Student: The target is bacterial large ribosomal subunit protein uL24: MSQSSNKFKVKKGDKVVVLSGKDRGKTGVVEQVLREKSRVIVEGVNIVKRHTKARPPANPQQASRNQQTGGVIEKAAAIHVSNVAVVSPASGKPTRVGFRFEDGRKVRVARRDSVDLDETKKTK

The starting minibinder is: GLYDMSDDEAIRYRYRFNDLFYAGLELAGVPEEERDDIKDEFLAFLREKYGLYAEDDEDTADMAMAQFAKDHSRDEAIAIIREKGREYLAAQAQ

This is the structural model for those sequences.
Amino acid sequence: MSQSSNKFKVKKGDKVVVLSGKDRGKTGVVEQVLREKSRVIVEGVNIVKRHTKARPPANPQQASRNQQTGGVIEKAAAIHVSNVAVVSPASGKPTRVGFRFEDGRKVRVARRDSVDLDETKKTK
Amino acid sequence: GLYDMSDDEAIRYRYRFNDLFYAGLELAGVPEEERDDIKDEFLAFLREKYGLYAEDDEDTADMAMAQFAKDHSRDEAIAIIREKGREYLAAQAQ
């Protein structure tokens, strides 16, 4: 599949730093980009707790057991793309993302130090 | 001008704008969960106000945040954002 929108330059797998809120200064890897909502999910950032319901047993024999399946899980919630900045892999510092062309290909670069953010070796 | 903004300046304006934006919405009483929806609308408003037109939404957002922070004192910026938050809450009550 050839293309998705380039409205935001951040991609899954990028290292980012959080710019605002309780997680300001934390870094993490982008796990998911939610382009329709201008949001990203970053590992270890914006963790919220959820209470899960007890799961019913798979068969009637197990229904007589006192099965405790409810609990609390922690999950990263989405944050707005303007609350993060890509971190240059070379300098470890925040950077804006730019582009260069190589053989007609658009390659993302860290504008701070011109390091490639995309794999430049080609494709497969 | 905005085109002269260095990458370090752009990052600093993101920090500064975010501090102003969330402070203003907190003063308006906007719940944390709703603040980023208002941010989308506010950035769209600023883009239109400043005539920022580009294919790349990230670049125009940075330009809008920087221009807003340059045009207003801290107190003025917070008051503007607070009023947008209050308008949002009033619209939700209808």
């Amino acid at each position: 599949m050839s293309q998705s929108s380039n409205k935001f330059k951040v991609k899954k797998g990028d290292k980012v730093v959080v710019l605002s809120g309780k997680d300001r200064g934390k870094t993490g890897v982008v796990e998911q980009v939610l382009r329709e909502k201008s949001r990203v999910i970053v590992e270890g950032v914006n963790i919220v707790k959820r209470h899960t319901k007890a799961r019913p047993p798979a068969n009637p024999q197990q229904a007589s057991r006192n099965q405790q399946t409810g609990g609390v899980i922690e999950k990263a919630a989405a944050i707005h793309v303007s609350n993060v900045a890509v971190v240059s892999p070379a300098s470890g510092k925040p950077t804006r993302v730019g582009f260069r062309f190589e053989d007609g290909r658009k390659v993302r670069v860290a504008r701070r130090d011109s390091v490639d953010l995309d794999e430049t070796k080609k494709t497969k | 001008g905005l085109y002269d903004m260095s990458d370090d300046e752009a990052i600093r304006y993101r920090y500064r704008f975010n501090d102003l934006f969330y402070a203003g919405l907190e003063l308006a009483g906007v719940p944390e969960e709703e603040r980023d929806d208002i941010k989308d609308e506010f950035l769209a408003f600023l883009r239109e106000k400043y005539g920022l037109y580009a294919e790349d939404d990230e670049d125009t957002a940075d330009m809008a945040m920087a221009q807003f922070a340059k045009d207003h004192s801290r107190d003025e910026a917070i008051a503007i954002i607070r009023e947008k938050g209050r308008e949002y809450l009033a619209a939700q009550a209808q």

All structures and binding effects discussed here are inferred by computation, not observed in experiments.

What does D7W/D36W do to the binder?

Tutor: D7 forms salt bridges with target R96 and R111, and D36 rests against target H80. Predicted affinity decreases sharply, and no reliable bound arrangement emerges. Losing an acid beside two arginines is a plausible cause, though either bulky tryptophan could be responsible. The starting design remains our reference, the best so far.

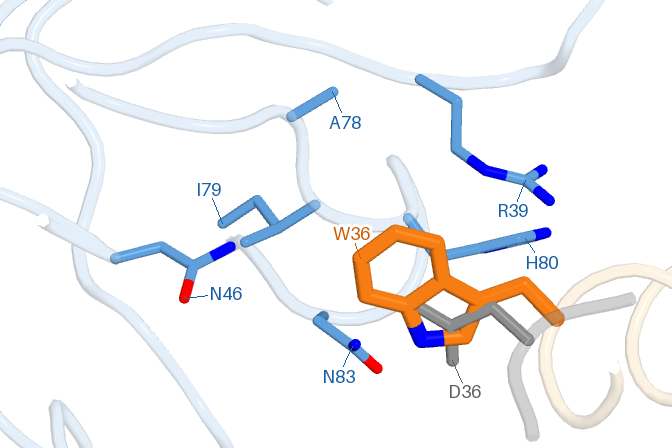
D36W near target H80 and N83, with the old side chain gray, the new one orange and target residues blue. Throughout, dashed lines are the polar contacts of just the one model drawn; some don't hold up in repeat predictions, and the text doesn't count them.

Student: What about D7E/N18H?

Tutor: D7 has those salt bridges, while N18 touches target S20 and hydrogen-bonds to N83 and the S82 backbone. This variant is predicted to improve binding and becomes the reference. E7 keeps the bridge to target R96, bonds to its backbone and reaches R112. H18 retains the asparagine's contacts and adds target L19. Longer reach may help at either position.

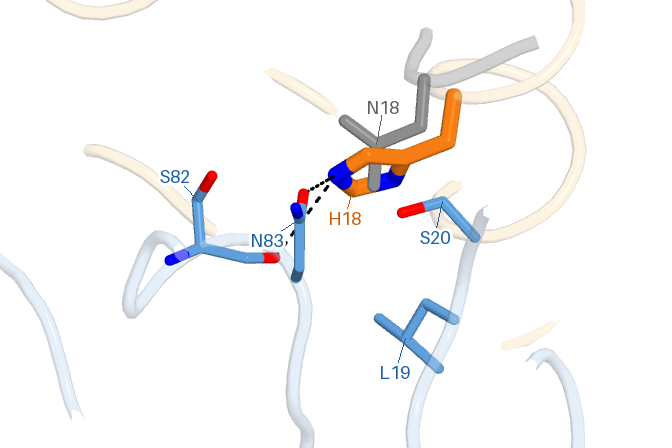
N18H beside target L19, S20, S82 and N83.

Student: And Y3I/Y15R/E55V?

Tutor: Y15 lies against target L19 and R24, Y3 grazes target R96, and E55 has no lasting partner. The variant scores below the reference. R15 keeps only target L19, and I3 and V55 make no stable contact. An arginine probably suits the neighborhood of target R24 less well than an aromatic ring.

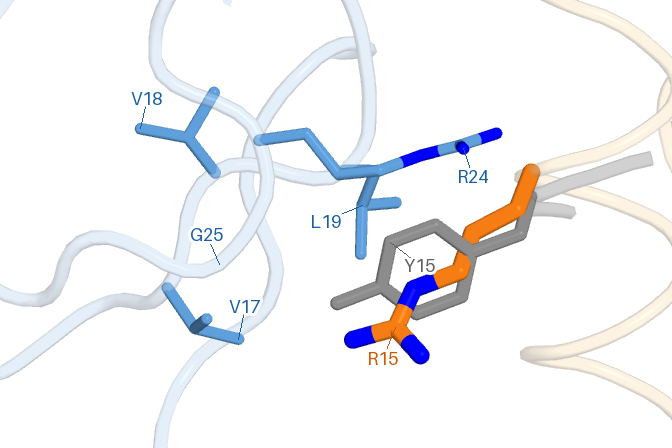
Y15R near target L19 and R24.

Student: How does E7D/H18L/D56E fare?

Tutor: E7 engages target R96, R111 and R112, H18 bonds to target S82 and N83, and D56 brushes target K7. The combination is predicted to be harmless, but the reference stays. L18 gives up the hydrogen bonds while still touching target L19 and S20. D7 retains the bridge to target R96, and E56 gains one to target K7, so gains may offset losses.

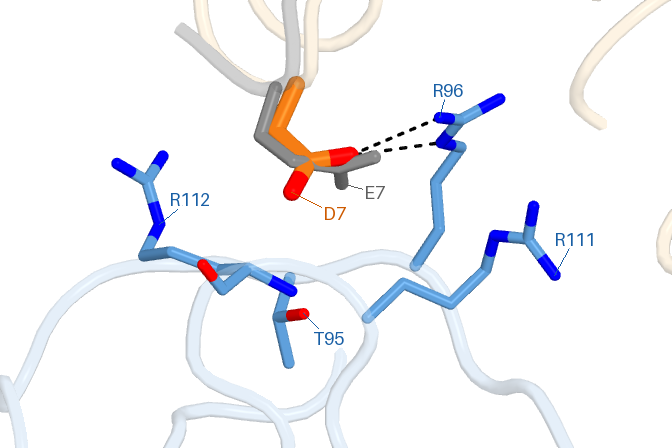
E7D among target R96, R111 and R112.

Student: What happens with L43K/D57F?

Tutor: L43 only skims target H80 and S82, while D57 pairs with target K106. These substitutions are predicted to impair binding. K43 settles against target H80, but F57 finds no steady partner. The lost salt bridge may matter, as may adding positive charge near so basic a target.

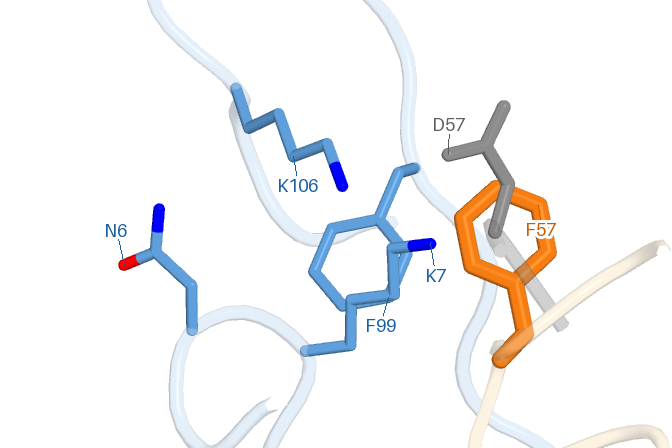
D57F with target N6, K7, F99 and K106.

Student: And Y3E/R14S?

Tutor: Y3 grazes target R96. R14 touches target L19 and bonds to the S82 and V84 backbones, but sits near the like charge of target K9. Predicted affinity is essentially unchanged, and the reference stands. E3 has no stable contact and S14 hardly reaches target L19. Relief from repulsion may balance the lost hydrogen bonds.

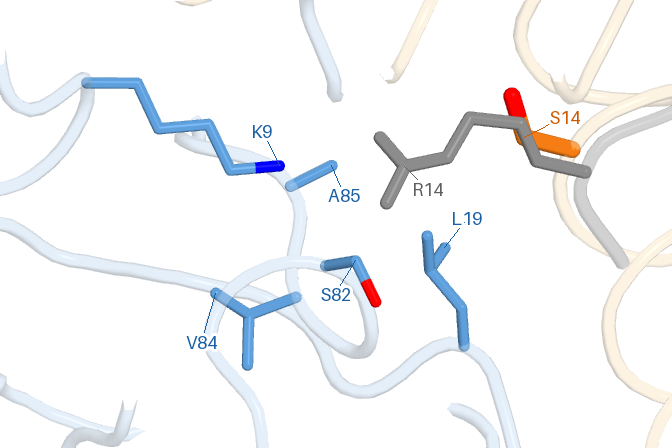
R14S near target K9, L19, S82 and V84.

Student: What does D19Q/K39H do?

Tutor: D19 forms a salt bridge with target R24, and K39 lies against target H80 while bonding to S82 and N83. The variant comes out far behind in the prediction and cannot be placed reliably. Glutamine lacks the charge and histidine lacks lysine's reach, so either could remove an anchor.

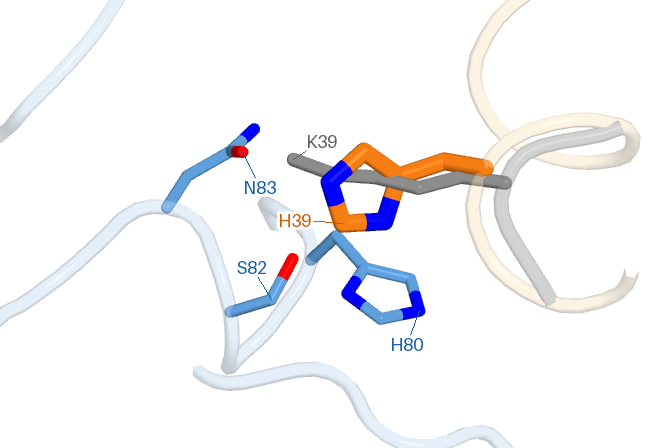
K39H overlaid on the earlier pose, beside target H80, S82 and N83.

Student: How about D8E/I11M?

Tutor: D8 pairs with target R112, and I11 sits against target L19 and P94. Predicted affinity decreases. M11 keeps both contacts and adds target A85, but E8 scarcely meets target R112. The broken salt bridge is the likelier cause, suggesting that an acid's length matters as well as its charge.

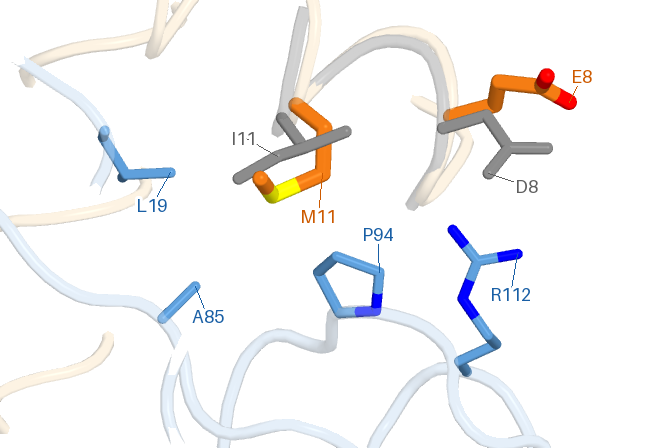
I11M and D8E with target L19, A85, P94 and R112.

Student: And Y15R/E58R?

Tutor: Y15 covers target L19 and R24, and E58 forms a salt bridge with target R111. The pair is predicted to be harmful. R15 keeps both contacts but puts positive charge beside target R24, while R58 loses the bridge and merely brushes target K9. Both changes look electrostatically unfavorable.

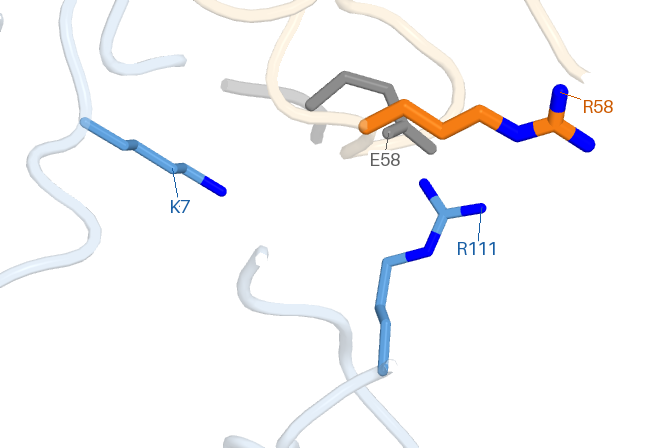
E58R with target K7 and R111.

Student: What comes of R14Q/E58D?

Tutor: R14 bonds to the target backbone at S82 and V84, and E58 pairs with target R111. The variant scores level with the reference, which is kept. Q14 loses those bonds, while D58 lies against target F8 and K9 and bonds to the K9 backbone. Again, the binder's R14 appears dispensable.

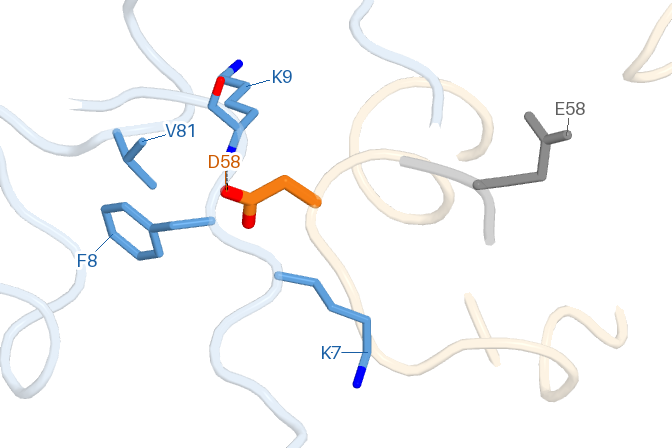
E58D near target F8 and K9, with the old binder overlaid on the new pose.

Student: What about E7K/D36T?

Tutor: E7 sits among target R96, R111 and R112, and D36 touches target H80. Predicted affinity decreases steeply, with no dependable pose. A lysine among three arginines should be repelled. However, both variants that remove this acid also change D36, so the blame cannot be separated.

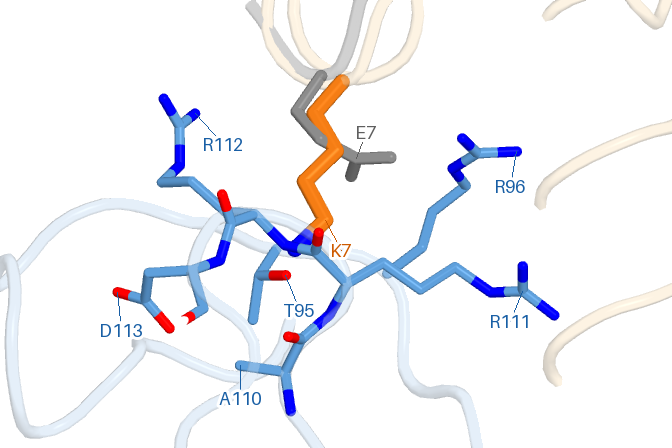
E7K overlaid on the earlier pose, near target R96, R111 and R112.

Student: And Y15W/Y22R?

Tutor: Y15 contacts target L19 and R24, while Y22 touches target S20 and hydrogen-bonds to N83. This one comes out behind in the prediction. W15 preserves its contacts, but R22 has no steady partner, and binder H18 also loses its bond to target N83. That points toward position 22 without proving it.

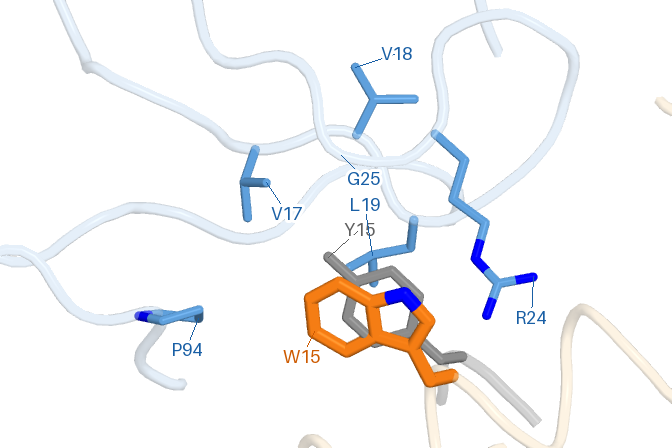
Y15W near target L19, R24 and P94.

Student: How does L2P/R14M/H18L compare?

Tutor: L2 has no lasting contact. R14, close to target K9, bonds to the S82 and V84 backbones, and H18 bonds to target S82 and N83. Predicted affinity increases, making this the reference. M14 lies against target L19 and R96, L18 against target L19 and S20, and P2 grazes target R96. Nonpolar packing without charge repulsion may outweigh the lost hydrogen bonds, though no substitution is tested alone.

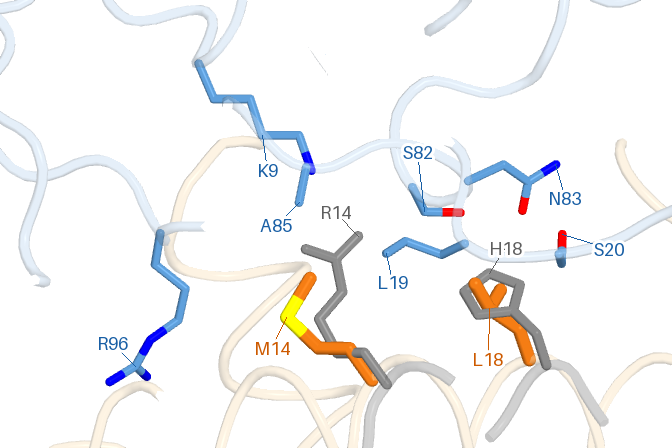
H18L and R14M with target K9, L19, S20 and R96.

Student: What does Y15I/K39S/E55N do?

Tutor: Y15 rests on target L19 and R24, K39 bonds to target S82 and N83, and E55 skims target K7. The variant scores far below the reference and binds differently in the model. I15 meets target V17 and L19, S39 bonds to target R96, and N55 has no stable contact. The original Y15 and K39 may help fix the binder's orientation.

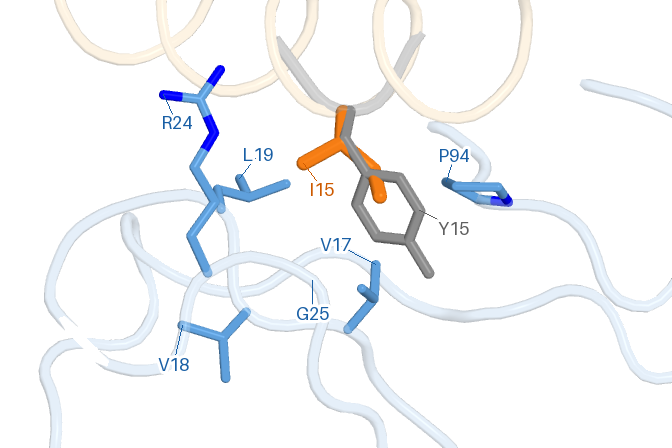
Y15I near target V17, L19 and R24, with the old binder overlaid on the new pose.

Student: And Y53D/A54G?

Tutor: Neither of these binder loop residues has a steady target contact. The change is predicted to be harmless, though it is not carried forward. The replacements make no lasting contact either, which probably explains the indifference.

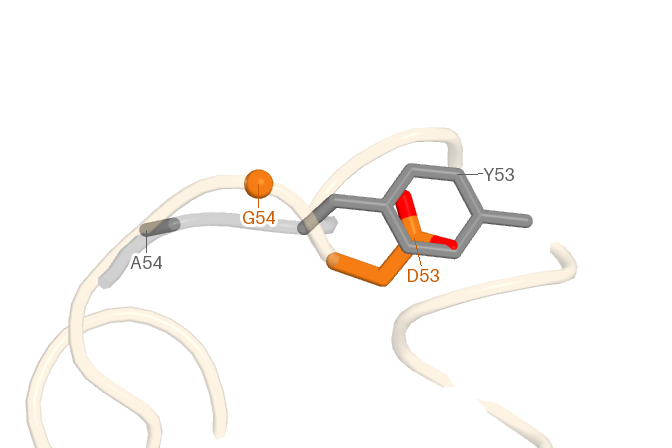
A54G and Y53D, with no target residue close enough to draw.

Student: What happens with M5Q/I11E?

Tutor: M5 brushes target R96, and I11 nestles against target P94 and T95. The pair is predicted to impair binding severely. The pose shifts, Q5 has no steady partner, and E11 moves onto target R96, while binder E7 loses its salt bridge and hydrogen bond there. A charge seems ill suited to I11's packing site, even on a basic target.

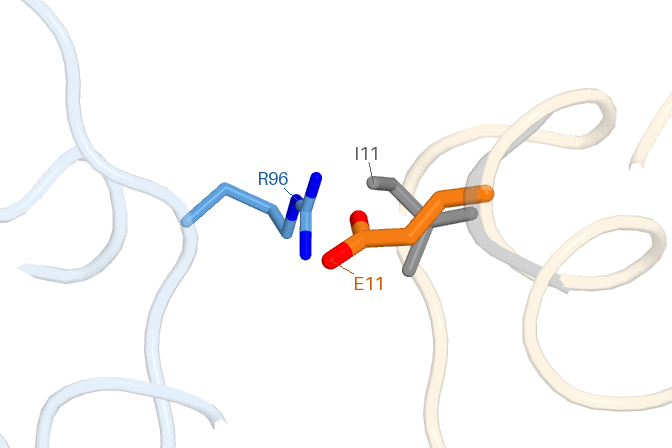
I11E beside target R96, with the old binder overlaid on the new pose.

Student: How about I11F/M14Y?

Tutor: I11 touches target P94 and T95, and M14 touches target L19 and R96. Predicted affinity decreases. F11 adds target A85 and R96, and Y14 trades target R96 for a bond to the S82 backbone. Elsewhere, binder D59 loses its bridge to target R111. The rings may be too bulky to seat well, despite their added contacts.

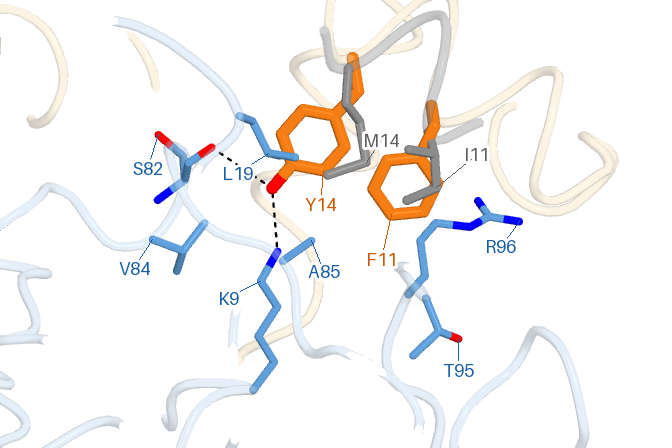
I11F and M14Y with target L19, S82, A85 and R96.

Student: And L18N/D59S?

Tutor: L18 lies against target L19 and S20, while D59 touches target V97 and pairs with R111. The variant comes out ahead in the prediction and becomes the reference. N18 touches target S20 and bonds to the S82 backbone, and binder Y22 regains packing against target S20 and N83. S59 makes only glancing contacts, but binder E55 now pairs with target R111. Either the restored polar contact or this rearrangement could explain the gain.

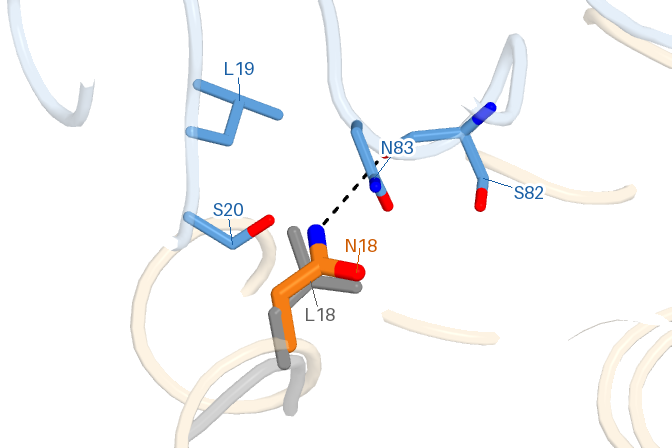
L18N beside target L19, S20, S82 and N83.

Student: What does M14I/Y53H/D56W do?

Tutor: M14 contacts target L19 and R96, and Y53 has no stable partner. D56 bonds to the target backbone at K7 and F8 and touches F99. The combination is predicted to be very harmful. I14 loses target L19, H53 stays unengaged, and W56 only grazes target K7. Neighboring E55 and D57 lose their bonds to target R111 and N6, suggesting that tryptophan dislodges the loop, though I14 may contribute.

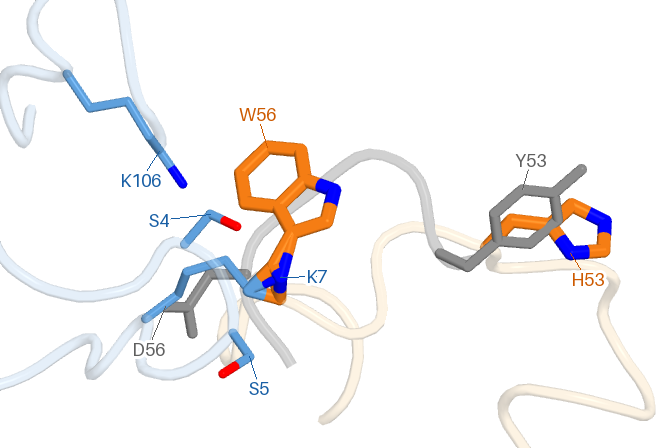
D56W and Y53H near target S4, S5, K7 and K106, with the old binder overlaid on the new pose.

Student: Which design is best overall?

Tutor: The reference reached with L18N/D59S, whose sequence is: GPYDMSEDEAIRYMYRFNDLFYAGLELAGVPEEERDDIKDEFLAFLREKYGLYAEDDESTADMAMAQFAKDHSRDEAIAIIREKGREYLAAQAQ

It differs from the start by L2P/D7E/R14M/D59S, with position 18 back to asparagine. It scores far above the starting design, and its interface is predicted with confidence.

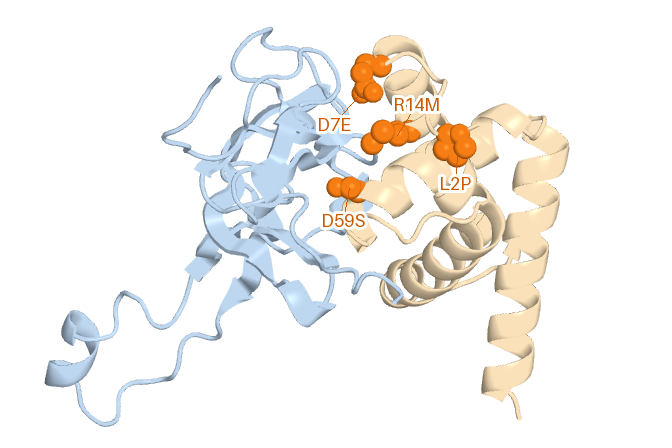
The final complex, with the target pale blue, the binder pale orange and side chains that differ from the start as orange spheres.

Student: So what does this target want from a binder?

Tutor: The predictions favor well-placed acids facing its basic residues: binder E7 at target R96, D8 at R112, D19 at R24, D37 and D40 at R39, E55 at R111, and D62 at K9.

On the binder's first helix, they favor moderately sized nonpolar residues, I11 against target P94 and T95 and M14 against target L19 and R96, plus aromatic Y15 over target L19 and R24. Target S82 and N83 take hydrogen bonds from binder N18, Y22 and K39, although position 18 also accommodates histidine or leucine. The binder's acidic stretch from D56 to E58 holds the target backbone from N6 to K9.

Since substitutions come in groups, the warnings about single binder positions are inferences. The predictions disfavor positive charge at 7, 15, 22 or 58, an acid at 11, large rings at 11 and 14 together or in place of the acids at 7, 36, 56 or 57, and giving up D19 or K39.